# Changing a nanobody at a helical surface of spore coat protein I

A binder at this site on spore coat protein I, from Clostridium botulinum CFSAN001627, faced a surface of mixed chemistry. The largely helical patch set aromatic and aliphatic side chains, which are best buried, among charged ones, which are costly to bury without a partner. All structures and binding effects described here were computed, and none was measured.

Target sequence: MDNNDIWVIDFDKCKYDYCALDISYCLRRLLRRDGTKWNVELTINFLNQYEKYNTLTIDDYKYILSYLAFPQKYWKISRDYYANISKCNKKAFMSLIEKAVVQHEDQLTFARKFTEYIEFKFGVKL

Starting nanobody: EVQLVESGGGLVEAGGSLRLSCVASGLTRRVQGAAWFRQVPGQEREFVSHIFWRYGSIYYADSVKGRFTISRDNAKNAMYLQMNELKPDDTAVYYCAAMAVDEDDDGSVGFEKFWGQGTQVTVSS

Predicted complex (target, then binder):
Amino acid sequence: MDNNDIWVIDFDKCKYDYCALDISYCLRRLLRRDGTKWNVELTINFLNQYEKYNTLTIDDYKYILSYLAFPQKYWKISRDYYANISKCNKKAFMSLIEKAVVQHEDQLTFARKFTEYIEFKFGVKL
Amino acid sequence: EVQLVESGGGLVEAGGSLRLSCVASGLTRRVQGAAWFRQVPGQEREFVSHIFWRYGSIYYADSVKGRFTISRDNAKNAMYLQMNELKPDDTAVYYCAAMAVDEDDDGSVGFEKFWGQGTQVTVSS
């Protein structure tokens, strides 16, 4: 259920217990693509298209938010650097960190905005 | 900068109907969504329904689904809540909320919420 399988997932299957996870995989891959910059409107539009045919609960939204807000890329770069410190080009590493910092800031901005949307949609405070 | 005025509340017998209105004024071109909430004294504000026309989204709390209908009139900057088959449990102050949306140069959006003053709905048995 990773990588290429996400692109062929039948939305009808998202009704069955695994829906929020499958949606989260699709959205994370979309939001990490060059040019998207973690644009929250992509996530909102995706979920509203899905919701034309399927119901998503507030718990589904909380799961999706938590999954997408997790700073996986930043941790992966840090882990890989320390695992290979003797082999790393420090200038190349600093370039990767600078790119990851920008992407992390976009991800944090996305999380805040998506939270505001969920709070309005369901009338809650998260 | 966006002001909301609710109207249409009142006293109605159980099984009856009321139509609430929420009229927006000020910088209303940013307003892309609206919602109704209700509150009973001593309780937290409860979500009732939203319409988010920017995204084509309409949603109802389970307690009102099938009895209440949210709609809007873009020309009048107004949102409505048609309440049918009213029950004593629907008694509350009803608040309108609006969601303003600002689009950044890169197509990303920001959100800001505005609240009305509320209108009383009382359903007698």
């Amino acid at each position: 259920m990773d990588n290429n399988d996400i692109w062929v997932i039948d939305f009808d299957k998202c009704k069955y217990d695994y829906c929020a996870l499958d949606i989260s995989y699709c959205l994370r891959r979309l939001l990490r693509r060059d040019g998207t910059k973690w644009n929250v409107e992509l996530t909102i539009n995706f979920l509203n298209q899905y919701e034309k045919y399927n119901t998503l609960t507030i718990d589904d939204y909380k799961y999706i938010l938590s999954y997408l807000a997790f700073p996986q890329k930043y941790w992966k770069i840090s882990r890989d650097y320390y695992a290979n410190i003797s082999k790393c080009n420090k200038k190349a590493f600093m370039s990767l960190i600078e790119k990851a910092v920008v992407q992390h800031e976009d991800q944090l901005t996305f999380a805040r905005k998506f939270t505001e949307y969920i709070e309005f949609k369901f009338g809650v405070k998260l | 900068e966006v002001q909301l005025v609710e109207s249409g509340g009142g006293l109605v017998e159980a099984g009856g109907s009321l139509r609430l209105s929420c009229v927006a004024s000020g910088l209303t071109r940013r307003v892309q969504g609206a919602a109704w909430f209700r509150q009973v004294p001593g309780q937290e504000r409860e979500f009732v329904s939203h319409i988010f026309w920017r995204y084509g989204s309409i949603y109802y709390a389970d307690s009102v689904k099938g009895r209440f209908t949210i709609s809007r009139d873009n020309a009048k900057n107004a949102m409505y809540l048609q309440m049918n088959e009213l029950k004593p449990d629907d008694t509350a102050v009803y608040y309108c909320a609006a969601m303003a949306v600002d689009e950044d140069d890169d197509g990303s959006v920001g959100f800001e919420k505005f609240w009305g003053q509320g209108t009383q709905v009382t359903v007698s048995s």

Residues are numbered sequentially along each chain, without an antibody numbering scheme. Every change was made in the nanobody, and each variant was compared with the parent sequence, meaning the best design up to that point.

Variant 1. Tyr55→Thr/Val109→Pro/Phe111→Val was predicted to be strongly deleterious. In the parent, Tyr55 of CDR2 and Phe111 of CDR3 both lay against target Ile44 and Tyr117, while Val109 of CDR3 touched target Glu41. Removing both rings probably left that hydrophobic patch poorly covered, although the variant had no reliable pose to inspect.

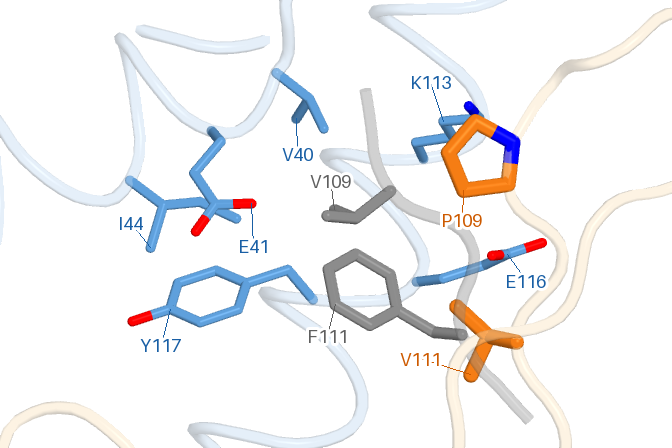
Phe111→Val and Val109→Pro are overlaid on the parent pose near target Glu41, Ile44 and Tyr117, with old side chains gray, new ones orange and target residues blue. Dashes in these pictures mark polar contacts in a single prediction; the text goes by what most predictions agree on, which may be fewer bonds.

Variant 2. Tyr55→Thr/Gly110→Asp/Lys113→Val was heavily disfavored by the calculation. Besides losing the Tyr55 ring, it shortened the nanobody's Lys113, a CDR3 residue that had rested on target Phe120, and added charge at Gly110, which had only grazed the target's own Lys113. No dependable complex emerged, and the responsible change could not be singled out.

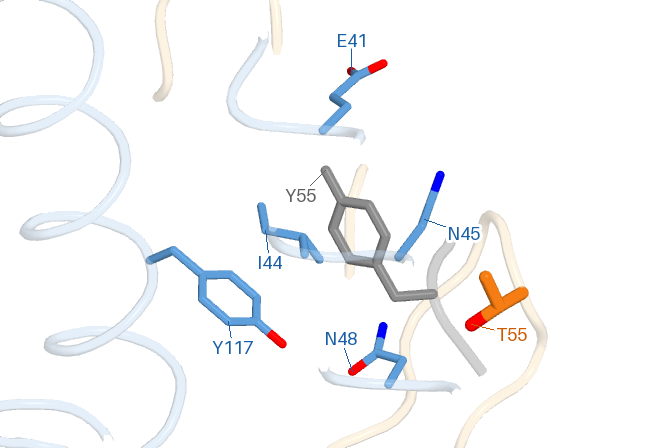
Tyr55→Thr is shown with target Glu41, Ile44 and Tyr117.

Variant 3. Gly33→Leu/Val109→Pro/Gly110→Asp was predicted to be neutral. In CDR1, Leu33 reached target Tyr117, Phe120 and Lys121, where glycine had scarcely brushed Phe120. Pro109 kept the backbone hydrogen bond to target Lys113, and Asp110 formed a salt bridge with target Arg112, though close to the like-charged Glu116. The pose shifted, bringing nanobody Arg30 to target Glu41 but pulling nanobody Phe52 off Tyr117 and Phe120. Gains and losses may have cancelled, and the parent was retained.

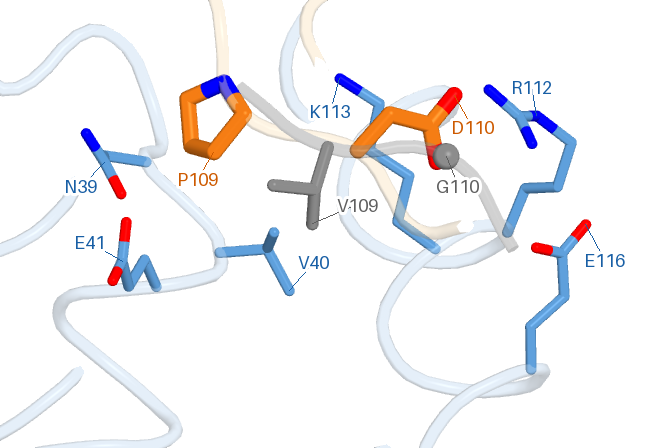
Val109→Pro and Gly110→Asp are shown with target Asn39, Glu41, Arg112, Lys113 and Glu116.

Variant 4. Arg54→Lys/Ala97→Ser/Gly107→His was much less likely to bind, by the model. Arg54 of CDR2 had formed a salt bridge with target Glu41. In CDR3, Ala97 had sat at the edge of target Phe120, and the Gly107 backbone had hydrogen-bonded to target Asn39. Lysine preserved the charge but not the geometry of arginine, and histidine may have disturbed the loop, but no credible pose was available to test either idea.

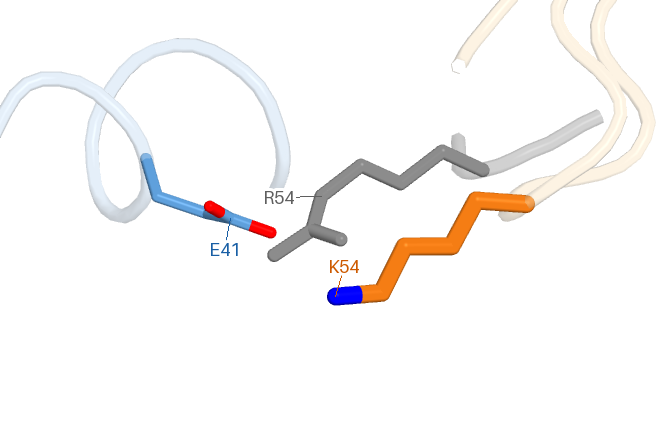
Arg54→Lys is overlaid on the parent pose beside target Glu41.

Variant 5. Arg54→Pro/Tyr55→Arg/Tyr59→Asp was predicted to impair binding severely, and its placement was uncertain. These CDR2 changes removed the partner of target Glu41, the ring over target Ile44 and Tyr117, and the ring against target Phe122. Charged groups were plausibly poor substitutes on such nonpolar surfaces.

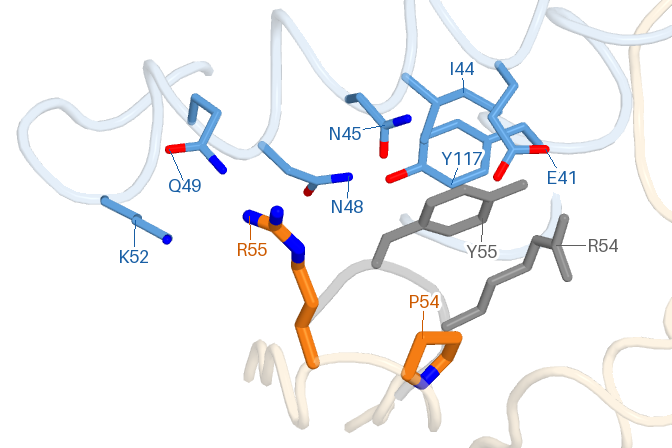
Tyr55→Arg and Arg54→Pro are overlaid on the parent pose near target Glu41, Ile44 and Tyr117.

Variant 6. Ala34→Gln/Tyr55→Ser/Ser57→Asp underperformed badly in silico. Ala34 of CDR1 had been marginal to target Phe120, and Ser57 of CDR2 had hydrogen-bonded to target Lys121. Aspartate could in principle have paired with that lysine, but no convincing complex formed. Lost packing at position 55 or crowding at 34 may have been responsible.

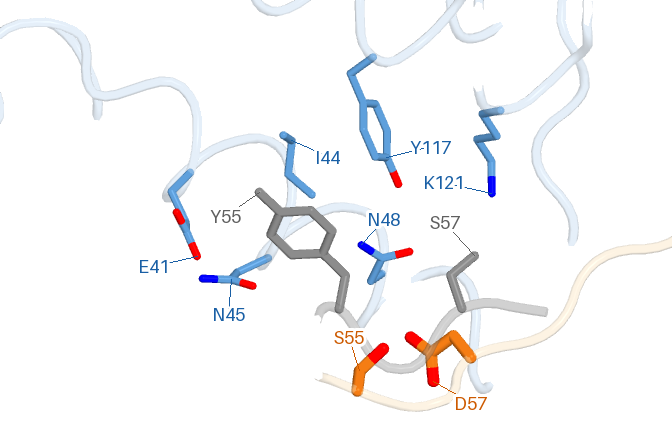
Tyr55→Ser and Ser57→Asp are overlaid on the parent pose near target Ile44, Tyr117 and Lys121.

Variant 7. Tyr55→Asp/Phe111→Asp was strongly disfavored by the calculation, with no settled pose. Both rings covering target Ile44 and Tyr117 became carboxylates. These would be expensive to desolvate against hydrocarbon, and target Glu41 and Glu116 nearby could have repelled them.

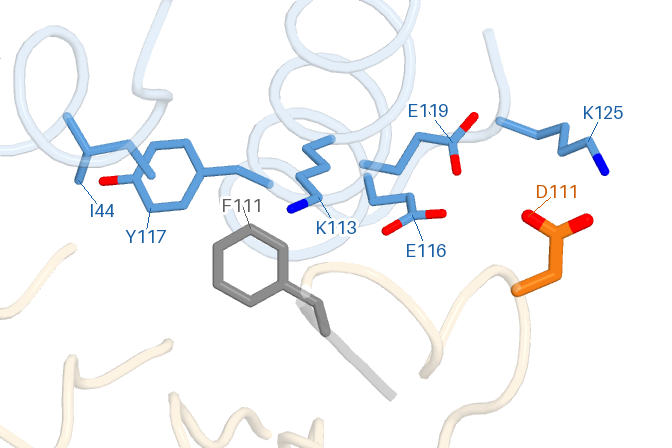
Phe111→Asp is overlaid on the parent pose among target Ile44, Lys113, Glu116 and Tyr117.

Variant 8. Tyr55→Phe/Ser57→Asp/Tyr59→Leu was also predicted to be highly deleterious. Position 55 lost only a hydroxyl, so keeping a ring there was not sufficient. The trouble could equally have come from replacing the serine bonded to target Lys121 or the tyrosine against target Phe122; without a trustworthy pose, the cause stayed open.

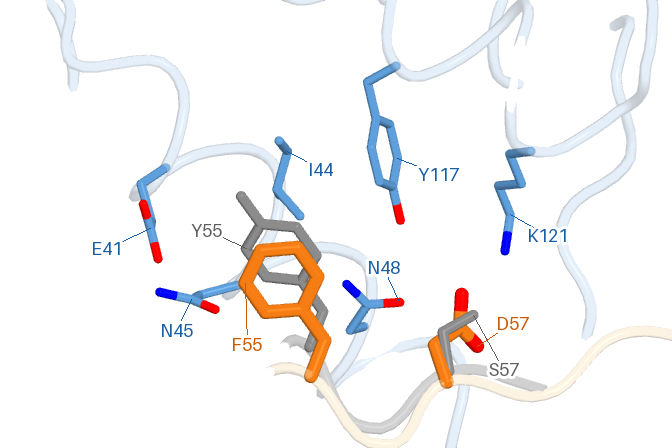
Tyr55→Phe and Ser57→Asp are overlaid on the parent pose near target Ile44, Tyr117 and Lys121.

Variant 9. Gly33→Leu/Phe52→Asn was predicted to improve binding greatly, and became the parent sequence. Leu33 packed against target Tyr117, Phe120 and Lys121, taking over the aromatic surface that Phe52 of CDR2 had covered, while Asn52 hydrogen-bonded to target Asn48. As the pose shifted, nanobody Arg30 replaced Arg54 as the salt-bridge partner of target Glu41. Framework Phe37 moved onto Phe120, and Tyr55 left Glu41 and hydrogen-bonded to target Gln49. Leu33 had brought no net gain in variant 3, where Phe52 was displaced, so the two changes may have worked together, with leucine supplying the packing and asparagine suiting the polar edge.

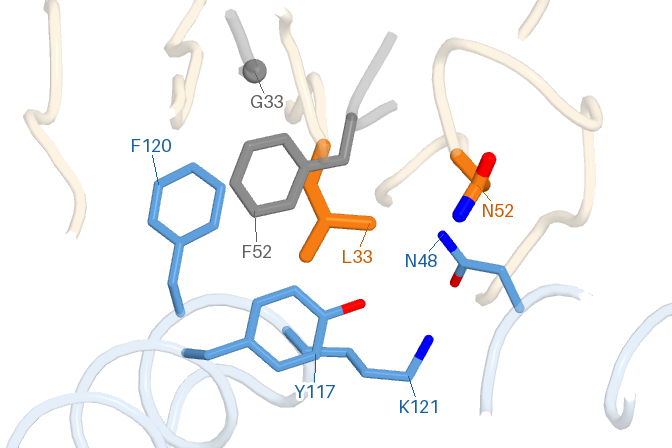
Gly33→Leu and Phe52→Asn are shown with target Asn48, Tyr117, Phe120 and Lys121.

Variant 10. Arg30→Gly/Ala97→Trp/Val101→Arg fell far below the new parent in silico and could not be placed reliably. Glycine removed the CDR1 salt bridge to target Glu41, and arginine at CDR3 position 101, where valine had touched that glutamate, evidently did not rescue the design. Ala97 now lay directly against target Phe120, probably leaving too little room for tryptophan.

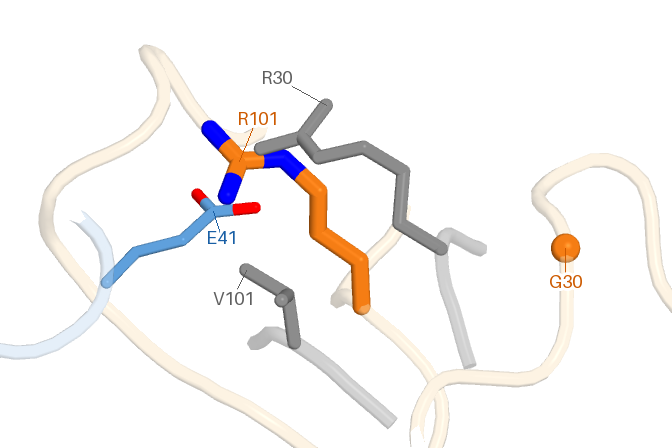
Val101→Arg and Arg30→Gly are overlaid on the parent pose beside target Glu41.

Variant 11. Val101→Leu/Gly110→Asp/Glu112→Ser, all in CDR3, was predicted to be beneficial and was carried forward. Leu101 kept the contact with target Glu41. Where glycine had made only glancing contact, Asp110 paired with target Arg112 and lay against target Lys113, albeit near Glu116. Nanobody Val109 also regained its backbone hydrogen bond to that lysine. Position 112 of the nanobody had no lasting contact before or after. The salt bridge was an attractive explanation, but Asp110 had not improved variants 2 or 3, so any benefit seemed to depend on context.

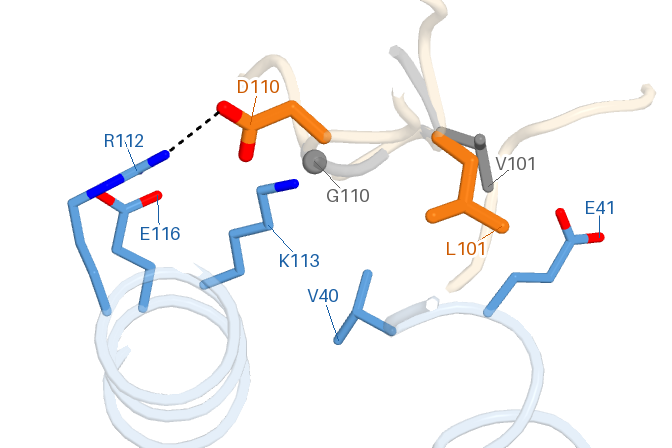
Gly110→Asp and Val101→Leu are shown with target Glu41, Arg112, Lys113 and Glu116.

Variant 12. Arg29→Ser/Tyr55→Thr/Val109→Pro outperformed the parent in silico and replaced it. Pro109 added packing against target Asn39 and Glu41 and kept the backbone hydrogen bond to target Lys113, which also gained a salt bridge from nanobody Asp104. Proline may have steadied the loop. Thr55 retained contact with target Asn48 but gave up Gln49 and Lys52, while CDR1 position 29 remained outside the interface. Thr55 had appeared in the disfavored variants 1 and 2, but in that parent the tyrosine covered target Ile44 and Tyr117. Its move to the polar rim probably made it dispensable.

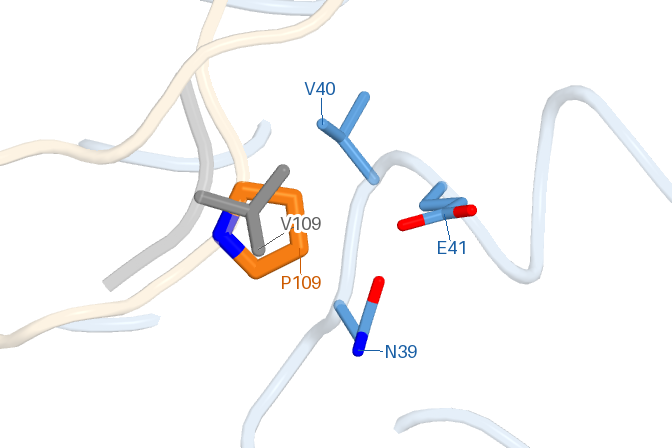
Val109→Pro is shown with target Asn39, Val40 and Glu41.

Variant 13. Gln32→Leu/Met99→Leu/Asp102→Val made no appreciable difference to predicted binding, and the parent stood. Leu32 in CDR1 packed on target Ile44, which glutamine had only skimmed. In CDR3, Leu99 covered target Tyr117 and Phe120 as methionine had, and position 102 made no persistent contact. Either aliphatic side chain appeared adequate at 99.

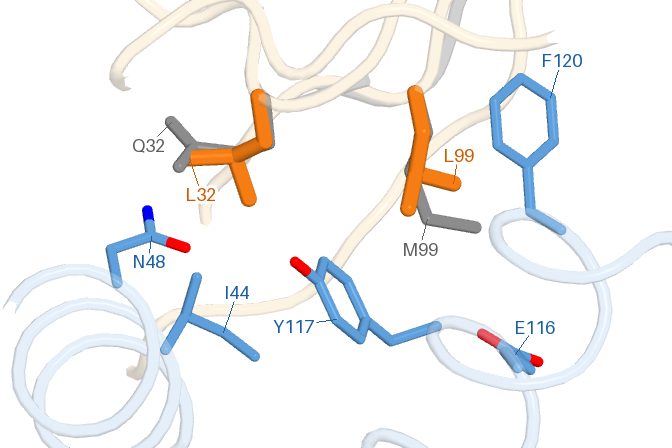
Met99→Leu and Gln32→Leu are shown with target Ile44, Tyr117 and Phe120.

Variant 14. Val31→Ile/Ala34→Met/Ser57→Asn was predicted to be neutral and was not kept. Neither CDR1 position engaged the target steadily, before or after. Asn57 exchanged the serine's faint contact with target Lys121 for a hydrogen bond to the backbone of target Glu51. A peripheral bond like this may merely replace one to water.

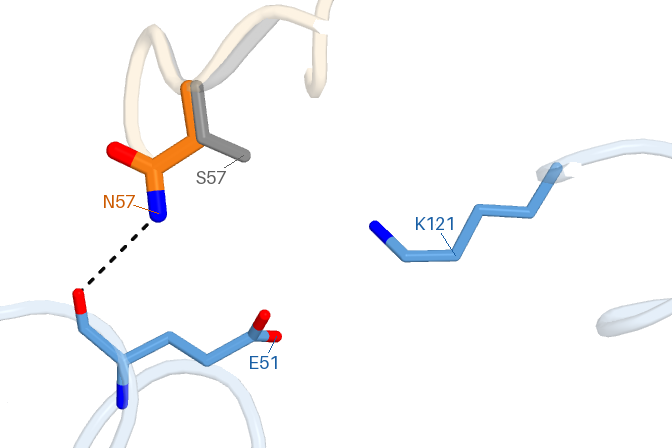
Ser57→Asn is shown with target Glu51 and Lys121.

Variant 15. Gln32→Tyr/Ala97→Tyr/Ala98→Val was far less likely to bind, by the model, and yielded no well-defined complex. Gln32 had lightly touched target Ile44, Asn48 and Tyr117, while Ala97 lay against target Phe120 and Ala98 just reached it. Added bulk at the base of CDR3 may have crowded that ring, as suspected in variant 10, although no variant changed position 97 alone.

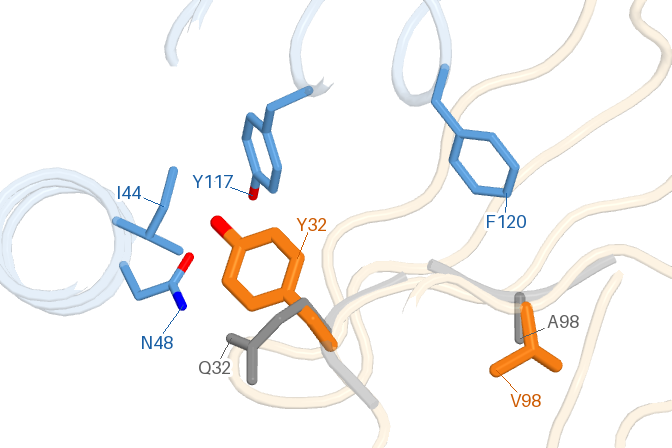
Gln32→Tyr and Ala98→Val are overlaid on the parent pose near target Ile44, Tyr117 and Phe120.

The best design was variant 12, which accumulated Arg29→Ser/Gly33→Leu/Phe52→Asn/Tyr55→Thr/Val101→Leu/Val109→Pro/Gly110→Asp/Glu112→Ser. It was strongly favored over the start by the calculation, and its interface was modelled with confidence.

Final nanobody: EVQLVESGGGLVEAGGSLRLSCVASGLTSRVQLAAWFRQVPGQEREFVSHINWRTGSIYYADSVKGRFTISRDNAKNAMYLQMNELKPDDTAVYYCAAMALDEDDDGSPDFSKFWGQGTQVTVSS

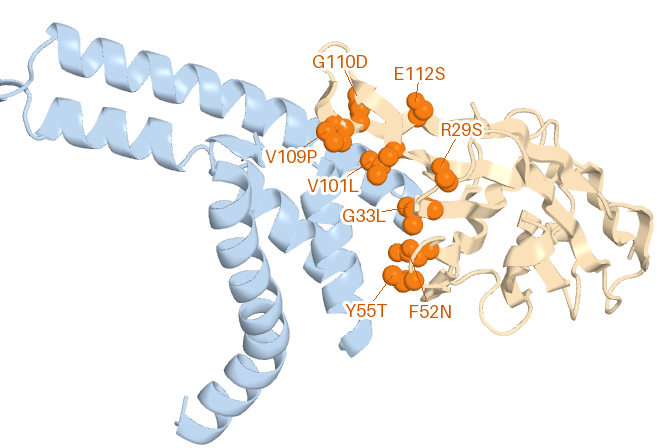
The final complex is shown with the target pale blue, the nanobody pale orange and side chains that differ from the start as orange spheres.

The predictions favored a closely fitted nonpolar cover over target Tyr117 and Phe120. On the nanobody, that meant leucine at 33, methionine or leucine at 99, alanine at 35 and 97, and Phe37 and Lys113 against Phe120. Nanobody Phe111 covered target Val40, Ile44 and Tyr117, while Phe47 and Tyr59 covered target Phe122.

Around this core, the predictions favored matched polar partners: nanobody Arg30 for target Glu41, Asn52 for Asn48, His50 for Lys121, and Asp110 and Asp104 for Arg112 and Lys113, with Pro109 holding a backbone hydrogen bond to the latter. Variants that put charge on the hydrophobic patch, removed the Phe111 ring, replaced Ala97 or altered the arginine paired with Glu41 were all disfavored. Because changes always came in groups, these were inferred preferences, and position 55 suggested that they could shift with the pose.